# A minibinder on the helix and flanking loops of a Megasphaera zinc finger protein

The surface covered in this run, on a zinc finger domain-containing protein from Megasphaera, was a helical face of leucines, alanines and glycines, bordered by loops and the start of the chain. Against it lay a three-helix minibinder of 64 residues. Every structure and binding outcome here was computed, not measured.

Target sequence: GEAFTAAYLRQCLAGKKRMIKALLLDQHVVAGLGNIYVDEALFVAHIRPDRQAATISRTEVGKLHAAIGRVLAQGLAHGGTTIRDFVDSNGREGTNQSFLQVYGREGMPCPHCGTRLVYTKVSGRGTRYCPHCQRKRRRTQHV

Starting binder: PRSPREEIRRLIDEARRSGGYPLLAYLAQVVHSRARRNRGITPEEYLAIFREAIREYRRRRRRR

Each variant was made from the best design so far, the baseline, and its mutations were carried forward only if predicted binding improved. All mutations were in the binder.

## Around target L76 and the following loop

L27K/A28E changed neighbours in the binder's second helix, where L27 rested on target L76 and A28 grazed target L72 and L76. The variant was dropped, with far worse predicted binding. It had no reliable placement on the target, plausibly because charges were now facing leucines, which cannot replace the water a charge loses on burial.

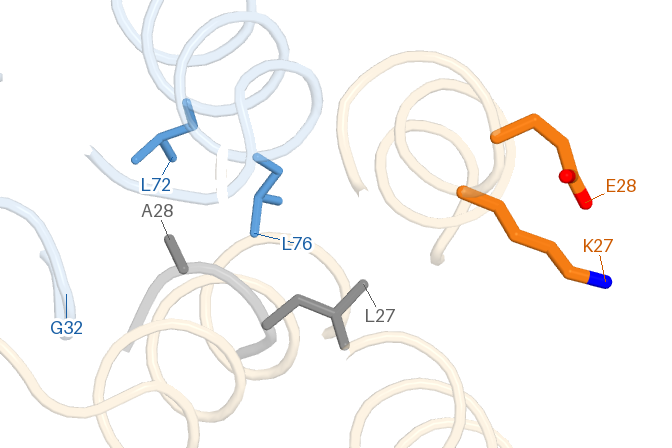
L27K/A28E laid onto the earlier pose near target G32, L72 and L76, with old side chains gray, new ones orange and target residues blue. Only one of the repeated predictions is pictured each time, with dashes for its possible hydrogen bonds; the text goes by what most predictions agree on, which may be fewer bonds.

R5Y/I12D altered the first helix, where R5 brushed target D85 and I12 lay across target A73, L76 and A77. For this pair, modelled binding was much lower, and no convincing complex formed. Aspartate on a nonpolar patch was the likelier culprit, although neither mutation was tested alone.

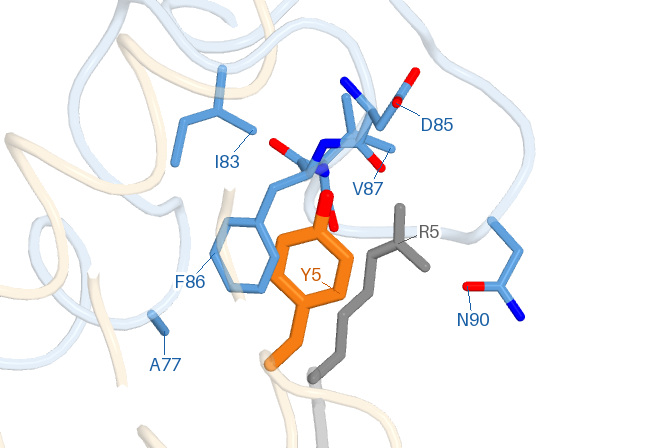
R5Y laid onto the earlier pose near target I83, D85 and F86.

H32E replaced a histidine in light contact with target Y37, G80 and T81. In the prediction it seemed to hurt binding, and the binder's position became uncertain. The histidine's slight contacts did not explain why glutamate fared worse in this setting.

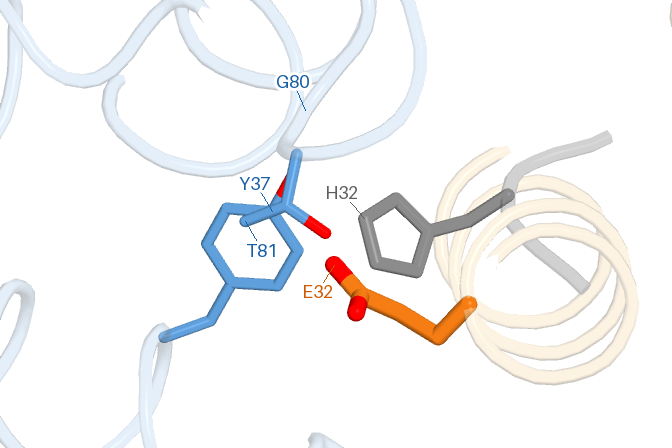
H32E beside target Y37, G80 and T81.

L27I/I41Y/Y46F changed L27, on target L76; I41, a loop residue against target I83; and Y46, which lay on target G79 and hydrogen-bonded to the backbone of target L76. With these mutations, affinity was expected to fall sharply, and the model found no dependable pose. Phenylalanine lacks the hydroxyl for that bond, but the branched isoleucine or bulkier tyrosine could also have disturbed the fit.

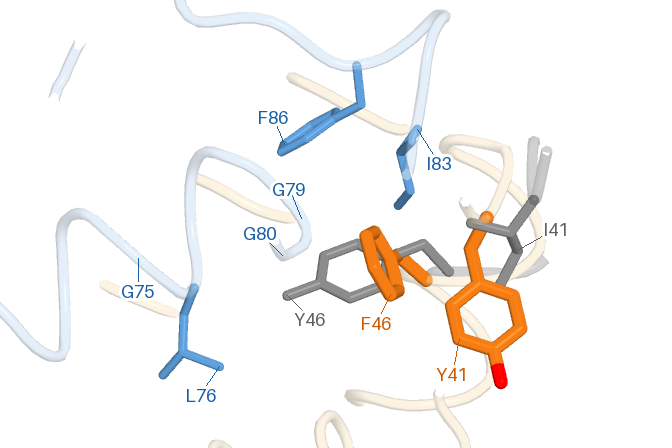
I41Y and Y46F laid onto the earlier pose near target L76, G79, I83 and F86.

L24I/L27K/Y46R replaced residues that converged on target L76, with L24 also reaching target G69 and L72. Judged against the baseline, it gave greatly diminished predicted binding. Docking was uncertain, perhaps because positive charges now crowded a hydrophobic surface.

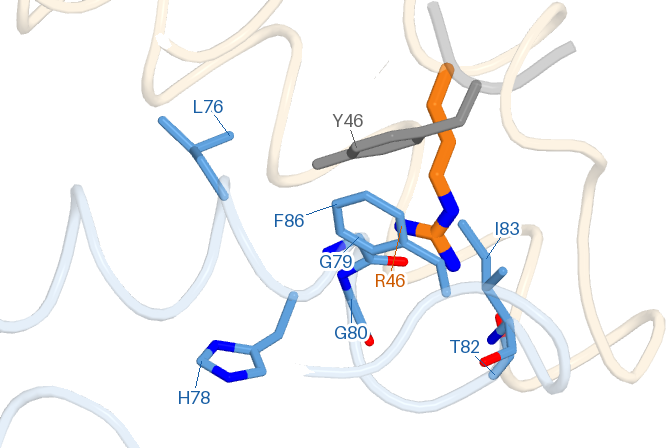
Y46R laid onto the earlier pose near target L76, H78, G79 and F86.

R5L/L24G/R36D changed the same L24 along with arginines that skimmed target D85 and T82, respectively. This binder badly underperformed the baseline in computed binding and had no settled position. Glycine offers no side chain and tends to destabilize helices, a reasonable explanation, though the charge changes may have contributed.

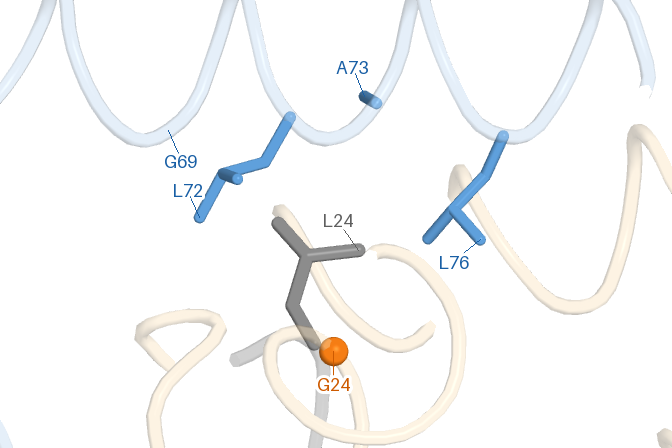
L24G laid onto the earlier pose opposite target G69, L72, A73 and L76.

## The edge near the target's N-terminus

G20E lay in the loop before the binder's second helix, where glycine made a backbone-to-backbone hydrogen bond with target F4. The variant was a keeper, predicted to bind better, and became the baseline. E20 had no consistent target contact, but neighbouring Y21 gained a hydrogen bond to the backbone of target H65. The benefit may have been indirect, with a less flexible loop positioning the tyrosine.

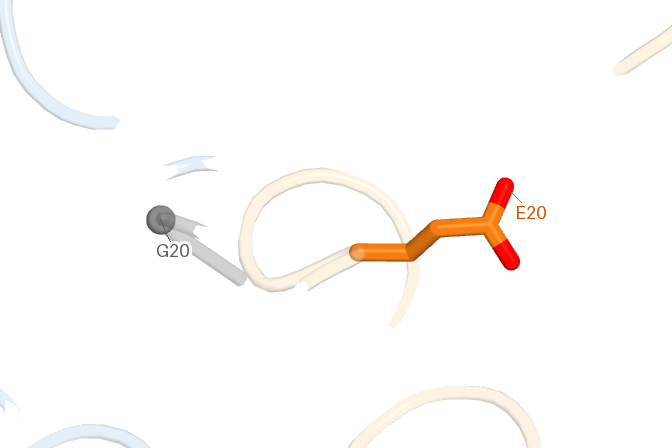
G20E with the old binder laid onto the new pose, and no target residue close enough to draw.

## Along the target helix

A28K/A35V enlarged A28, now against target Y37, and A35, which just reached target I83. Predicted binding was much lower. K28 still met target Y37 and V35 settled against target I83, but R16 lost its contact with target R70, as did A25 with target G32. A long, charged lysine in this largely nonpolar spot may have pushed the surfaces out of register.

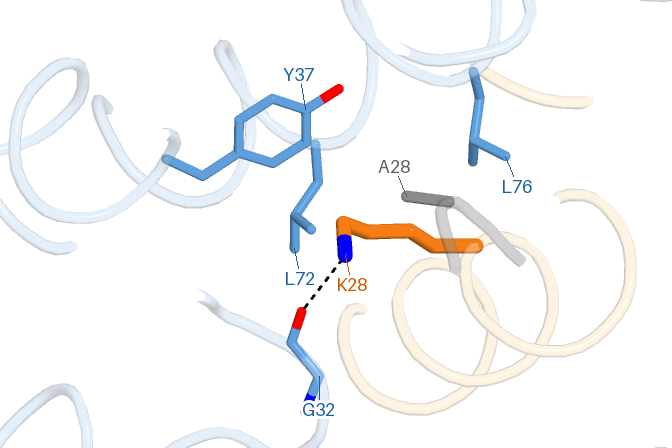
A28K among target G32, Y37, L72 and L76.

F50A removed a third-helix ring that leaned on target L76. It appeared to hurt modelled binding severely. Alanine made no lasting target contact, suggesting that hydrophobic bulk here helped to cover the leucine, to support the binder's own helices, or both.

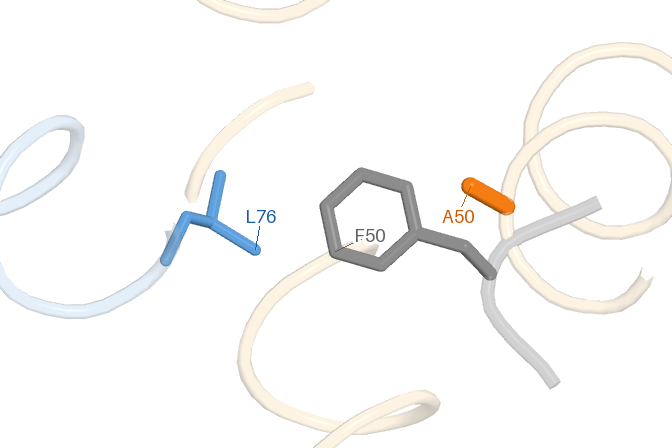
F50A beside target L76.

R16F/L27A replaced R16, which lay along target G69 and R70, and shortened L27 over target L76. With this pair in place, computed affinity fell steeply, leaving no trustworthy pose. Lost coverage of target L76 was a plausible cause, but could not be separated from the loss of the arginine.

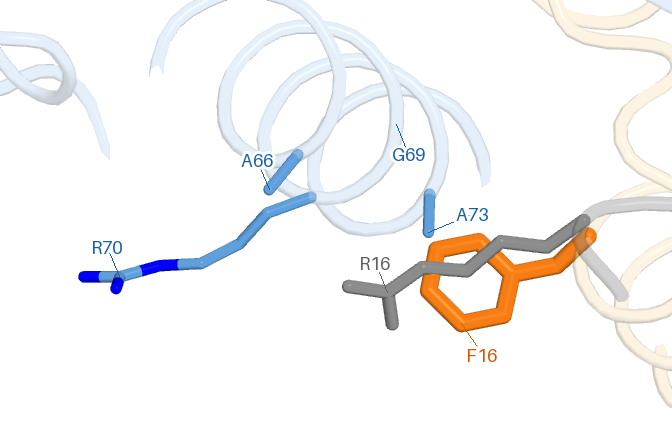
R16F near target A66, G69, R70 and A73.

Y21N/L24K changed Y21, nestled among target F4, H65, I68 and G69, and L24, on target L72 and L76. Relative to the baseline, it conferred far weaker predicted binding. The binder could not be placed confidently, probably because this end of its helix had lost an aromatic surface while acquiring a charge opposite the leucines.

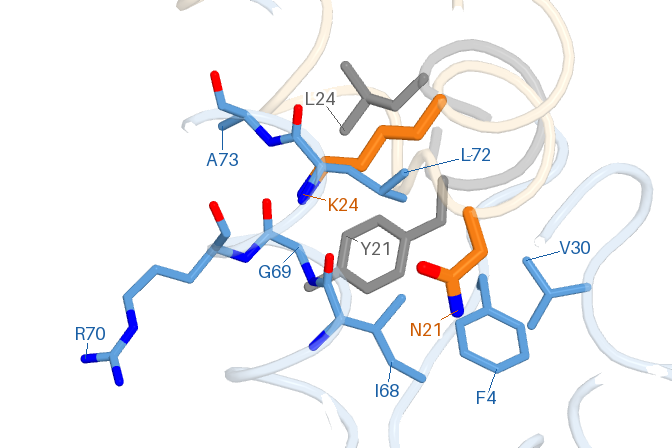
Y21N/L24K laid onto the earlier pose near target F4, I68, G69 and L72.

## Target Y37 and the glycine-rich turn

H32E/A35K revisited H32, by now without a steady target partner, and changed A35, which grazed target I83. This binder outperformed the baseline in predicted binding and replaced it. The pose shifted and R5 came to rest on target F86, while E32 had no stable contact and K35 only brushed target G79.

H32E alone had been unfavorable in the starting design, so context seemed to matter. Glutamate and lysine three residues apart can pair along a helix, which may have helped, but G20E was also present this time.

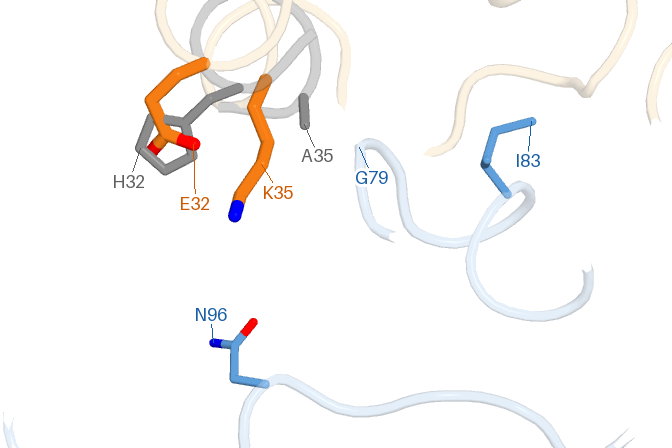
H32E/A35K with target G79, I83 and N96.

A28L/F50M changed the alanine against target Y37 and the phenylalanine on target L76. The variant was kept as the new baseline, with better modelled binding. L28 reached target Y37, L72, G75 and L76, and I41 picked up target F86, although M50 had no persistent contact in this model. Leucine probably filled nonpolar space that alanine had left open, while methionine may have preserved the bulk that F50A had removed.

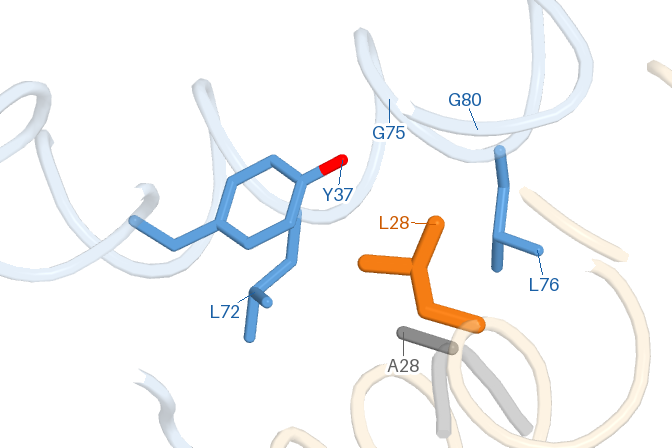
A28L among target Y37, L72, G75 and L76.

## The two ends of the interface

R61Q changed an arginine near the binder's C-terminus that skimmed target G1 and E2. Predicted binding was about steady, so the baseline stayed. Glutamine grazed only target G1, consistent with a peripheral position that contributed little.

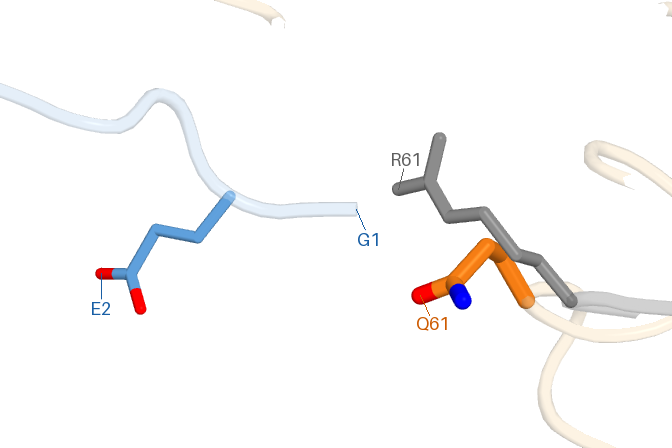
R61Q near target G1 and E2.

P22H/Y46Q/R61E spanned the site. P22 lightly touched target F4 and A31, and R61 target G1 and E2, while Y46 lay against target G79 and F86 and bonded to the backbone of target L76. With all three mutations, affinity was predicted to rise, and they were carried forward.

H22 sat against target F4 and V30, Q46 kept the backbone hydrogen bond without the ring's packing, and E61 remained marginal. Along the second helix, A25 moved from target G32 to L72, Q29 met target G32 and V31 met target L76, while L28 lost target L72 and E32 lost a hydrogen bond to target T81. Better coverage of target F4 may have helped, but no single mutation could be credited.

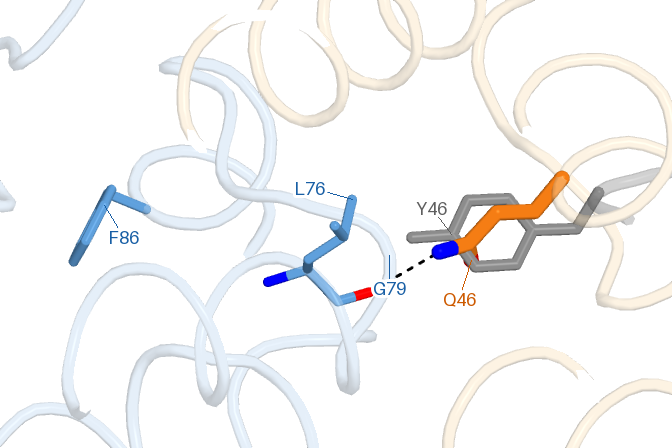
Y46Q beside target L76, G79 and F86.

## From target F4 back across the helix

Y21F removed the hydroxyl from the tyrosine that bonded to the backbone of target H65. Compared with the baseline, it conferred essentially no change in computed binding and was not adopted. Phenylalanine lost the bond but still contacted target F4, H65, I68 and G69, suggesting that the ring did most of the work.

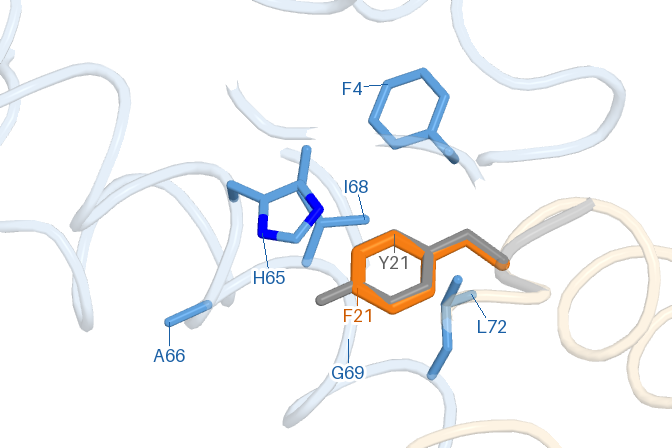
Y21F among target F4, H65, I68 and G69.

I12V/Y21D replaced that same ring and trimmed the isoleucine on target A73, L76 and A77. This binder fell far short of the baseline in predicted binding, with no reliable docking. As in Y21N/L24K, a small polar residue probably could not stand in for the aromatic surface, although both variants carried a second mutation.

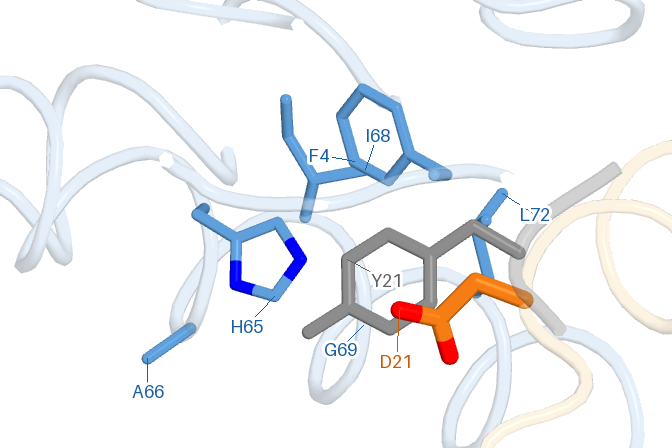
Y21D near target F4, H65, I68 and G69.

I12V/L28M/R39L combined the same trim with changes to L28, on target Y37, G75 and L76, and R39, close to the like-charged target R84. The variant was dropped, as it was predicted to bind worse. V12 no longer reached target A77, M28 added target L72, and L39 grazed target R92.

Elsewhere, R5 gained a salt bridge to target E93, A25 a contact with target G32, and K35 a bond to the backbone of target G94. However, V31 left target G79, and E32 lost both target G80 and its bond to the backbone of target T81. These losses may have outweighed the new contacts and any relief of charge repulsion.

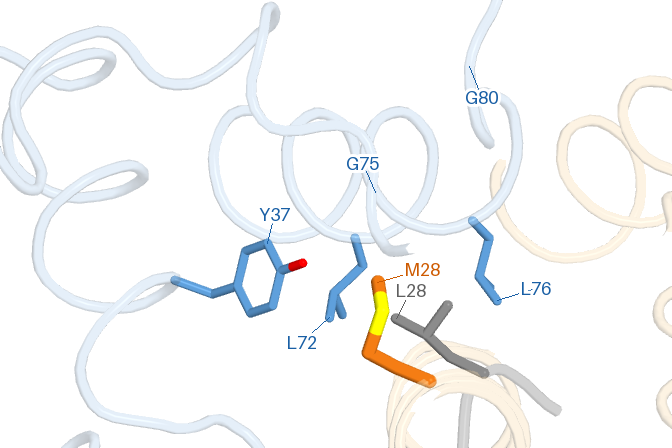
L28M among target Y37, L72, G75 and L76.

## The interface as a whole

The best design carried G20E/P22H/A28L/H32E/A35K/Y46Q/F50M/R61E. It was predicted to bind far better than the starting binder, and its interface was modelled with confidence.

Final binder: PRSPREEIRRLIDEARRSGEYHLLAYLLQVVESRKRRNRGITPEEQLAIMREAIREYRRRERRR

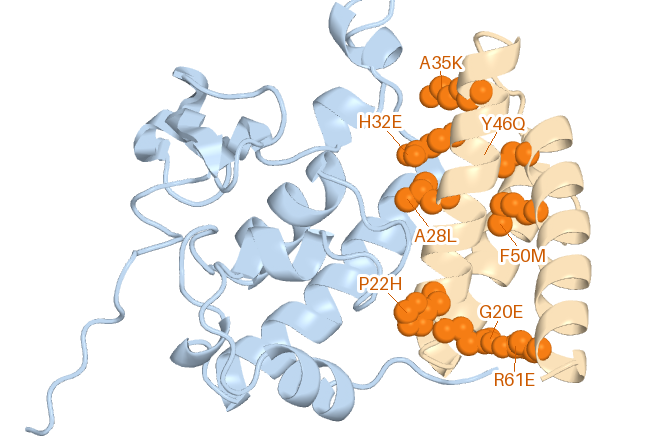
The whole final complex, with the target pale blue, the binder pale orange and side chains that differ from the start as orange spheres.

The predictions favored a hydrophobic cover over the target helix, centred on target L76. In the final model, binder I12, L27, L28, V31 and M50 surrounded that leucine, while L24 and A25 covered target L72. Binder position 50 appeared to need a large nonpolar side chain, and leucine suited position 28. Near target F4, the preference was for an aromatic ring at binder position 21, hydroxyl optional, with glutamate favored over glycine just before it.

Polar side chains fitted around this centre. In the final model, binder Q46 bonded to the backbone of target L76, and E32 to target Y37 and the backbone of target T81. Binder K35 bonded to the backbone of target G80 and formed a salt bridge with target D85. E32 was favored only in designs that also had K35 and E20.

The predictions argued against shrinking binder position 50 to alanine. With less certainty, because those mutations came in combinations, they also disfavored small polar residues at 21, very small residues at 24 or 27, and charges at 12, 24, 27 or 28, where the target presented a mostly nonpolar face.